Designing a minibinder for an ImmA/IrrE peptidase

A tryptophan sits amid the hydrophobic side chains of a helical patch, with arginines around the rim. This is the site on our target, an ImmA/IrrE family metallo-endopeptidase from Alloscardovia omnicolens.

Target sequence: MCIVEDTLPGALCGYYDDTQRVIHVDSRLSYRQRRCVLVHELWHAVFHHEPSIHVYACKDELRVRRLTARLLISVDDYKMAELMFDGEPFAMAQELEVTQQVLQDFQSLLKEHSDLCEVEMLGLPVVVA

Starting minibinder, 63 residues: MVRFLASLSPRDRARIRRVMREQRAEMAANGQLSPEKEEIFEEIERYFEEADELAANGGSFNF

Predicted starting complex, target first:
Amino acid sequence: MCIVEDTLPGALCGYYDDTQRVIHVDSRLSYRQRRCVLVHELWHAVFHHEPSIHVYACKDELRVRRLTARLLISVDDYKMAELMFDGEPFAMAQELEVTQQVLQDFQSLLKEHSDLCEVEMLGLPVVVA
Amino acid sequence: MVRFLASLSPRDRARIRRVMREQRAEMAANGQLSPEKEEIFEEIERYFEEADELAANGGSFNF
Repeated sequence: MCIVEDTLPGALCGYYDDTQRVIHVDSRLSYRQRRCVLVHELWHAVFHHEPSIHVYACKDELRVRRLTARLLISVDDYKMAELMFDGEPFAMAQELEVTQQVLQDFQSLLKEHSDLCEVEMLGLPVVVA
Repeated sequence: MVRFLASLSPRDRARIRRVMREQRAEMAANGQLSPEKEEIFEEIERYFEEADELAANGGSFNF
């Protein structure tokens, strides 16, 4: 499995090519974006996800987004950032060193945990150290 | 791959390795860890081991 850093078209930050087993990462990314994209594409590689030409399987992408957010954000760090910035999402994402999307995905996990029994969580506690 | 992973902080590499091990263990416990996925987890683990070694030797590569 390889990683290739190159200029990607448009706003694309990265993708995983399961046929060649290559992770593509945009060479212009900040450190914050690189760590988010790497983790995201590693999960696709673990699961052998093959995107369709027109639509990623929503279930597969949602699973990867949830795992990425759980990996990159701890509950303790999230609570601290929320208190520091009064819930302001741009400042929180910078403090947590993640993208806005990863922060939103984490917030969705917290909301689902409060609304659902533990059995529907990815088989793990919400808090990731 | 190894050089890319070595560019992450040691803390980030350790965190990713720990979570990957936890996910592997959970998939095994739930009967979801096929031999194919197990090989991928082992491959990723080897990349992080090599990246940790490369980063520890980073001062040795400064000529």

The structures here are modeled, so read every effect on binding as a prediction rather than a measurement.

The binder's helix 2 lies across that tryptophan, target W43. Helix 1 sits by target I3 and L38, and helix 3 runs past target V46 and M1. Each mutant is built on the best design so far and compared with it, and all substitutions are in the binder.

1. What would you expect I16->L, M20->L and F41->V to do to binding? Prediction: Probably weaken it, so the starting design stays. The binder shifts: residue 16 trades target V39 for L42 and W43, which residue 20 leaves for target V46. The shorter residue 41 now only grazes V46. All three remain hydrophobic, which suggests that shape matters here too.

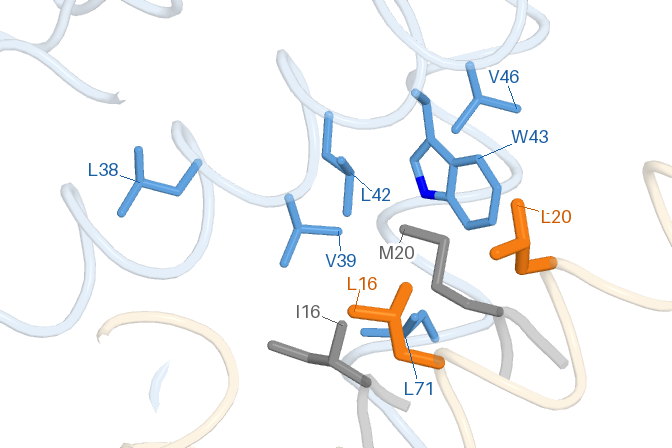
I16->L and M20->L near target V39, L42, W43 and V46, with old side chains gray, new ones orange and target residues blue. Each close-up shows one of several predicted models, with close polar atoms joined by dashes; a bond that most other predictions lack is treated as absent in the text.

2. Suppose we swap in L5->A, E36->R and F41->D. Is that an upgrade? Prediction: No, a large downgrade, with no reliable bound arrangement. Binder L5 and F41 normally rest on target L38 and V46, while E36 just brushes target H48. Trimming one hydrophobic contact and putting a charge in place of another plausibly explains the loss.

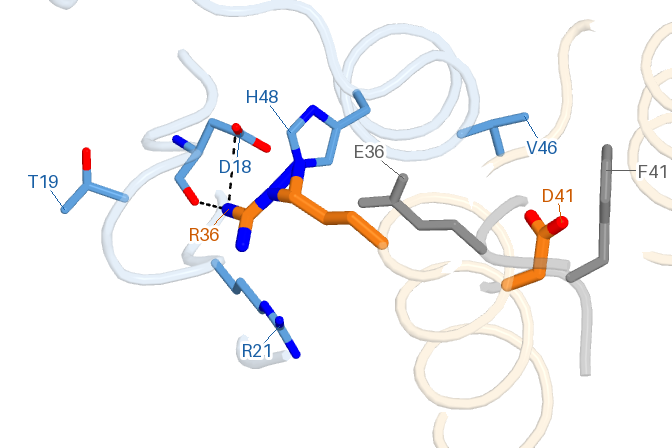
E36->R and F41->D with target R21, V46 and H48.

3. Do L5->F and A6->L leave the target bound more firmly? Prediction: No, far less firmly, and the binder's placement becomes uncertain. A rigid ring may not fit where binder L5 meets target L38. Binder A6 has no lasting contact to lose, though enlarging it could also contribute.

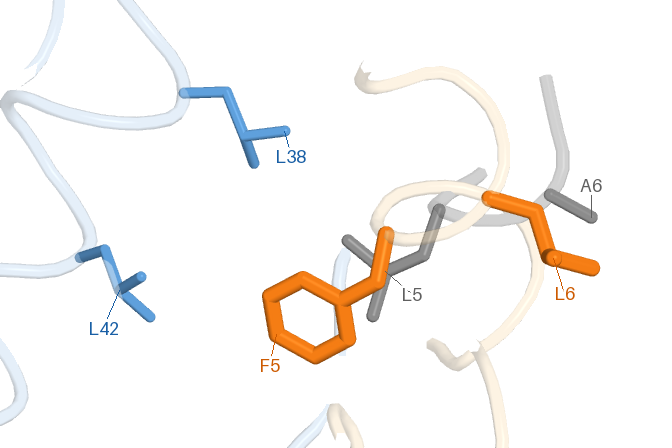
L5->F and A6->L with target L38 and L42.

4. Do M20->V and E43->M reduce affinity? Prediction: Yes, sharply, leaving no dependable model of the complex. Binder M20 reaches target L42 and W43, which a short, branched valine may struggle to do. Binder E43 pairs with target R21 and hydrogen-bonds to the target's M1 backbone, polar work for which methionine is poorly suited.

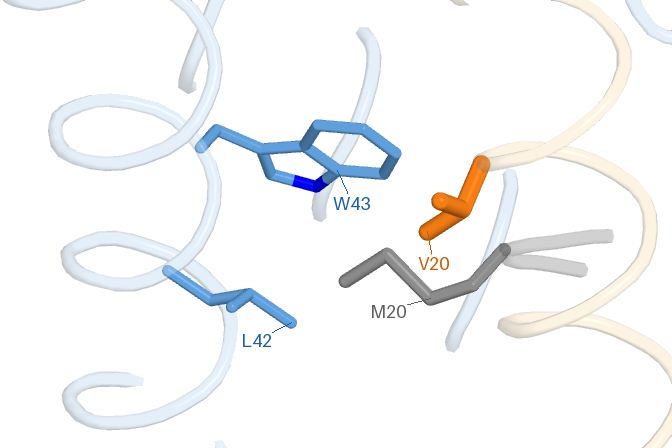
M20->V with target L42 and W43.

5. What should R15->D, I16->V and R18->Y do to binding, if anything? Prediction: Probably weaken it greatly. Binder R15 sits close to the like charge of target R35, so aspartate might seem attractive. But R15 also hydrogen-bonds to the target's L71 backbone, and binder I16 touches target V39 and L71; residue 18 has no regular partner. The mutant cannot be placed with confidence, perhaps because both holds on L71 suffer.

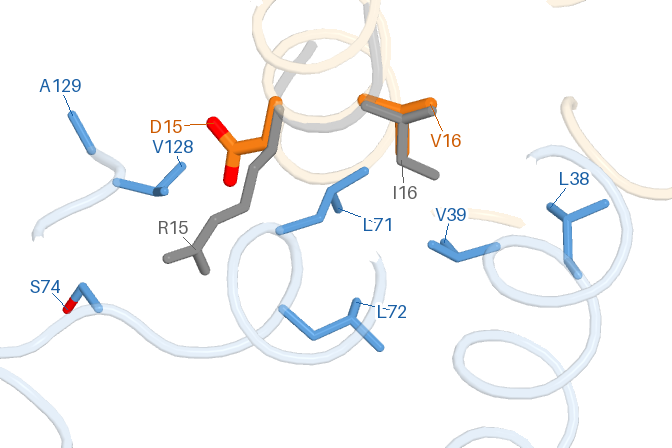
R15->D and I16->V laid onto the earlier design's pose, with target V39, L71 and L72.

6. Would swapping in M1->N and M20->Y be an upgrade? Prediction: No, a steep downgrade, without a clear binding geometry. Polar asparagine may serve poorly where the binder's first residue lies against target M1 and I3. Tyrosine brings both a ring and a hydroxyl to the spot by target L42 and W43, and burying a hydroxyl without a partner can be costly.

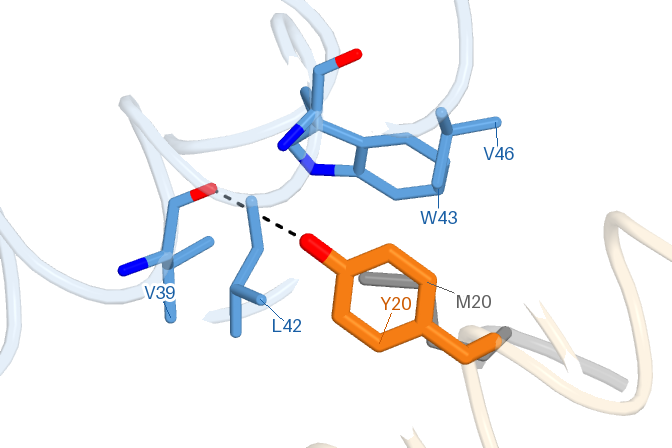
M20->Y with target L42, W43 and V46.

7. Is the target held more firmly with E26->N, Q32->E and E43->Q? Prediction: No, about as firmly, so these are not kept. Binder E32, in a loop, gains a salt bridge to target R63. Residue 43 loses its bridge to target R21 and its hydrogen bond to target M1, and residue 26 still has no steady partner. The gain and losses may cancel.

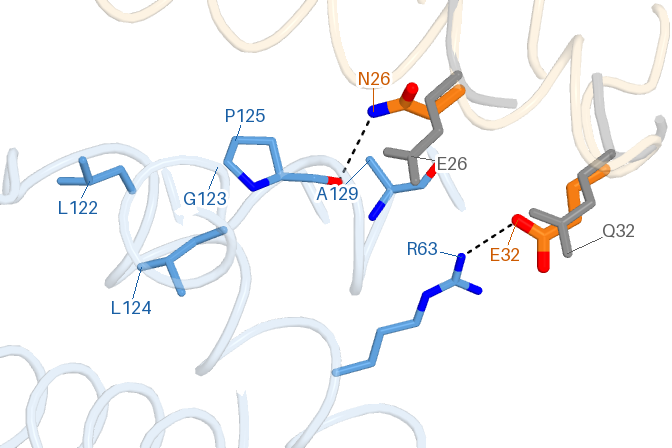
E26->N and Q32->E with target R63, L124 and P125.

8. Do L8->Y, E26->Y and E43->R lower affinity? Prediction: Yes, by a lot, and no trustworthy pose emerges. Reversing the charge at binder position 43 could turn attraction to target R21 into repulsion. Tyrosine might also crowd the place where binder L8 meets target Y31, whereas E26 has no stable contact to give up.

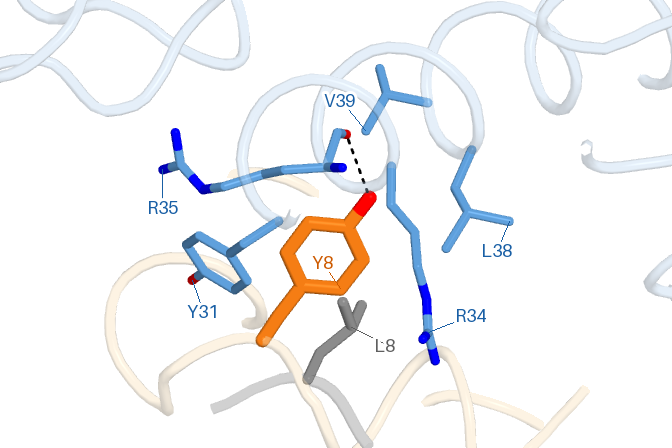
L8->Y with target Y31, R35 and L38.

9. How would you expect F4->M, L8->N and E36->D to affect binding? Prediction: Probably weaken it severely. Binder F4 nestles among target I3, E5, V25, R34 and L38, and binder L8 leans on target Y31; E36 is peripheral. Changing F4 and L8 together may loosen helix 1, but the complex is too uncertain to show new contacts.

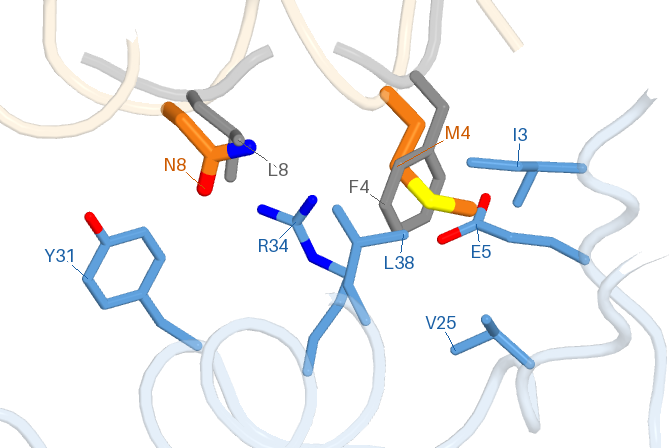
F4->M and L8->N with target I3, Y31, R34 and L38.

10. Suppose we put in F4->Q and I40->T. Is that an upgrade? Prediction: Yes, a large one, and this becomes the best design so far. Binder T40 keeps the contact with target V46 and adds a hydrogen bond to target H48. With a methyl and a hydroxyl, threonine seems suited to this half-polar edge. Binder Q4 retains only target I3 from the ring's old neighbors, while binder M1 picks up target C2. The contacts don't fully explain so big a gain, and neither substitution can be credited alone.

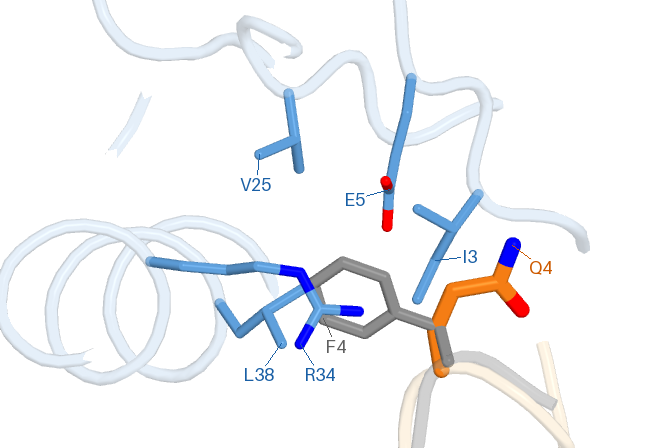
F4->Q with target I3, E5, V25, R34 and L38.

11. Do K37->W and E43->F give a firmer hold than this new design has? Prediction: No, a much looser one. Binder residue 37 moves from target F47 to H48. Binder F43 touches target M1 but cannot keep the hydrogen bond there or the salt bridge to target R21. Elsewhere, binder S7 loses its hydrogen bond to target R34. Aromatic bulk apparently fails to repay those losses.

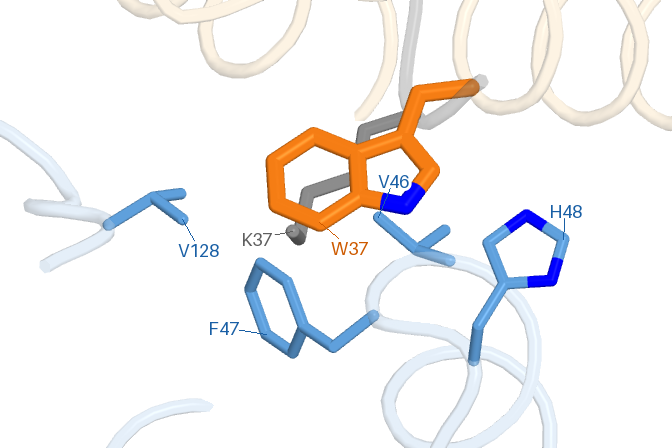
K37->W with target V46, F47 and H48.

12. Do R15->K, V19->I and I44->R reduce affinity? Prediction: Yes, heavily, with no convincing fit. In the best design so far, binder R15 bonds to the target's L72 backbone and D77, and binder V19 touches target W43 and L71. Those two substitutions are chemically mild. The likelier culprit is the charge replacing binder I44, which lies against hydrophobic target M1 and L42.

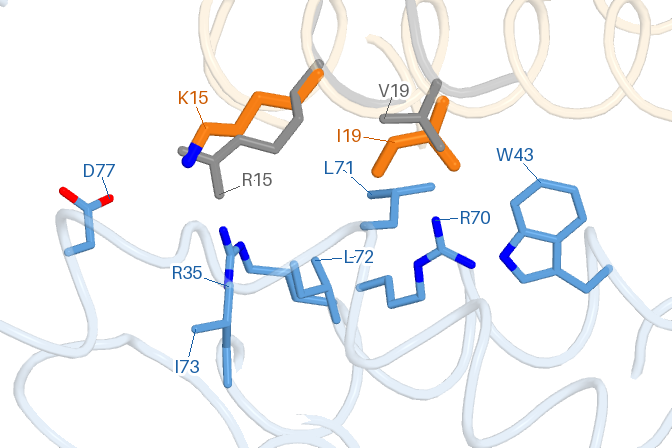
R15->K and V19->I laid onto the earlier design's pose, with target W43, L71, L72 and D77.

13. What do you expect from Q4->N, E36->L and E43->D? Prediction: Probably weaker binding. Binder N4 leaves target I3 for L38 and a hydrogen bond to R34, and binder L36 touches target R21 as well as H48. Binder D43 keeps the backbone hydrogen bond but loses the R21 salt bridge, perhaps because aspartate is one carbon shorter. Binder M20 also slips off target L42.

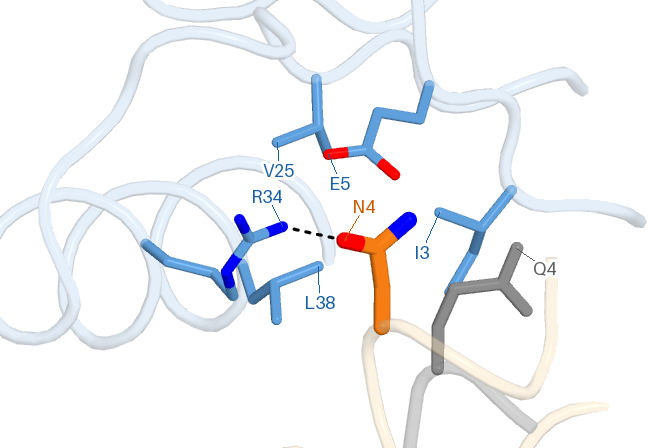
Q4->N with target I3, R34 and L38.

14. Would Q4->W, T40->I and I44->N be an upgrade? Prediction: No, a major downgrade, and where the binder sits is unclear. Isoleucine lacks the hydroxyl that bonds to target H48, asparagine puts a polar group by target M1 and L42, and tryptophan adds bulk near target I3. Any of these could contribute.

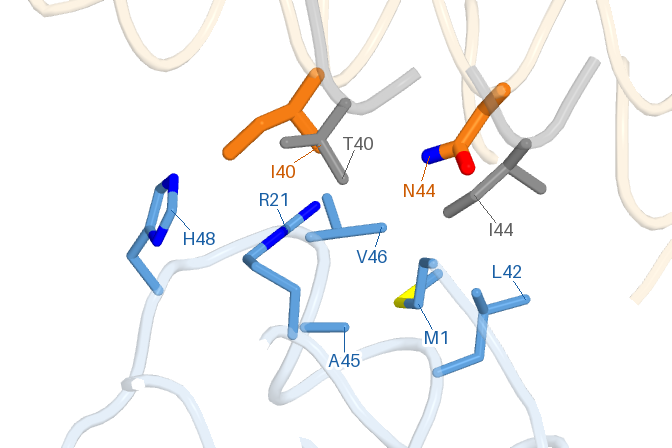
T40->I and I44->N with target M1, L42, V46 and H48.

15. Do M1->Q, E36->W and F41->L leave the target more firmly bound? Prediction: No, far less firmly. The binder's first residue keeps target I3 but loses M1 and C2. Binder W36 and L41 keep their predecessors' partners, target H48 and V46, while binder T40 leaves V46 and gains a hydrogen bond to target R21. Thinner packing at the target's N-terminus and V46 may be responsible.

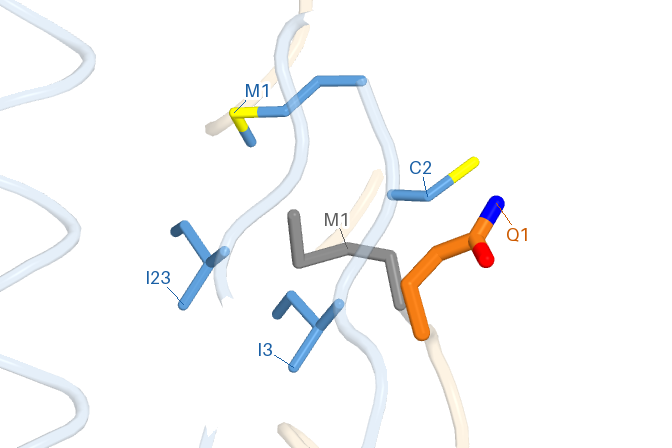
M1->Q with target M1, C2 and I3.

16. Do M20->F, Q23->E and K37->Q reduce affinity? Prediction: No, they raise it, and all three carry forward. Binder F20 keeps target L42 and W43 and extends to V46 and L71. Binder E23 stays on W43 and adds a salt bridge to target R63, while Q37 adds a hydrogen bond to the target's F47 backbone. A ring without a hydroxyl may fill position 20 better than leucine, valine or tyrosine, though none is tested alone.

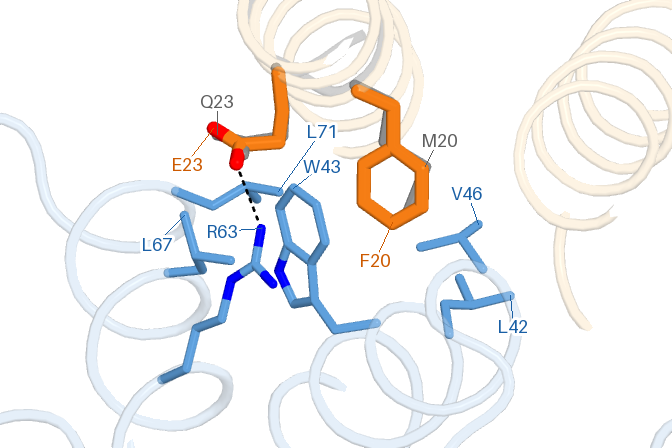
M20->F and Q23->E with target L42, W43, V46, R63 and L71.

17. What would V19->Y, F48->L and E50->A do to binding? Prediction: Probably strengthen it, so they are kept. Binder Y19 holds target L71 and trades W43 for R70, whose long side chain offers a plausible surface for a ring. Binder R15 now bonds to the R70 backbone and escapes the like charge of target R35. Residue 48 gives up target L42, and residue 50 remains without a steady contact. The gain may therefore come from helix 2 settling differently.

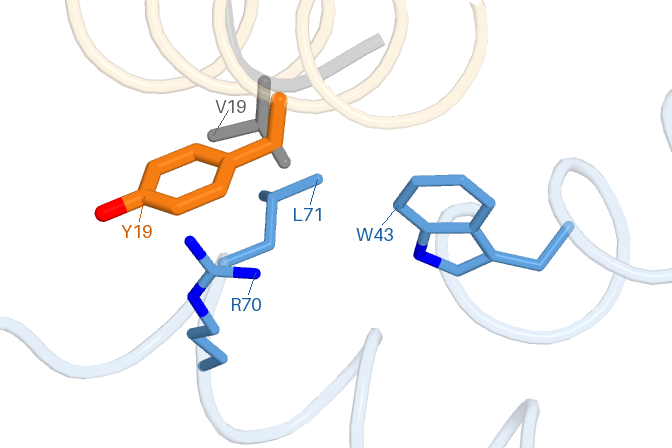
V19->Y with target W43, R70 and L71.

Mutant 17 is the best design overall, predicted to bind far better than the start. It carries F4->Q, V19->Y, M20->F, Q23->E, K37->Q, I40->T, F48->L and E50->A.

Final sequence: MVRQLASLSPRDRARIRRYFREERAEMAANGQLSPEQEETFEEIERYLEAADELAANGGSFNF

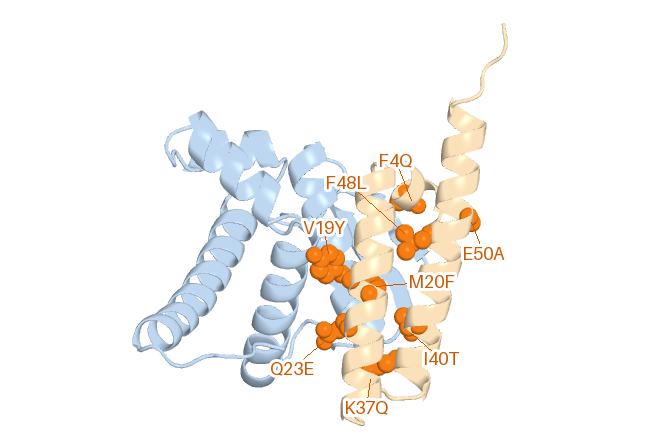
The final complex, with the target pale blue, the binder pale orange and side chains that differ from the start as orange spheres.

What does this target want from a binder? The predictions favor a hydrophobic center, with binder I16, Y19, F20, M27 and F41 covering target V39, L42, W43, V46, F47 and L71. Nonpolar binder M1 and I44 cover the target's N-terminus.

Around that center they favor polar side chains with enough reach to meet a partner. Acidic binder D12, E23 and E43 pair with target R35, R63 and R21, and binder R11 pairs with target D77. Small hydroxyl-bearing S7 and T40 bond to target R34 and H48, while binder R15, Q37 and Y47 bond to the target's backbone.

Because substitutions come in groups, the cautions are inferences. The predictions argue against polar or charged residues at binder positions 1, 41 and 44, against branched aliphatic side chains or tyrosine at 20, and against giving up the E43 salt bridge without compensation. They don't reward bulk for its own sake: the favored design has rings at 19 and 20, but smaller, polar residues at 4 and 40.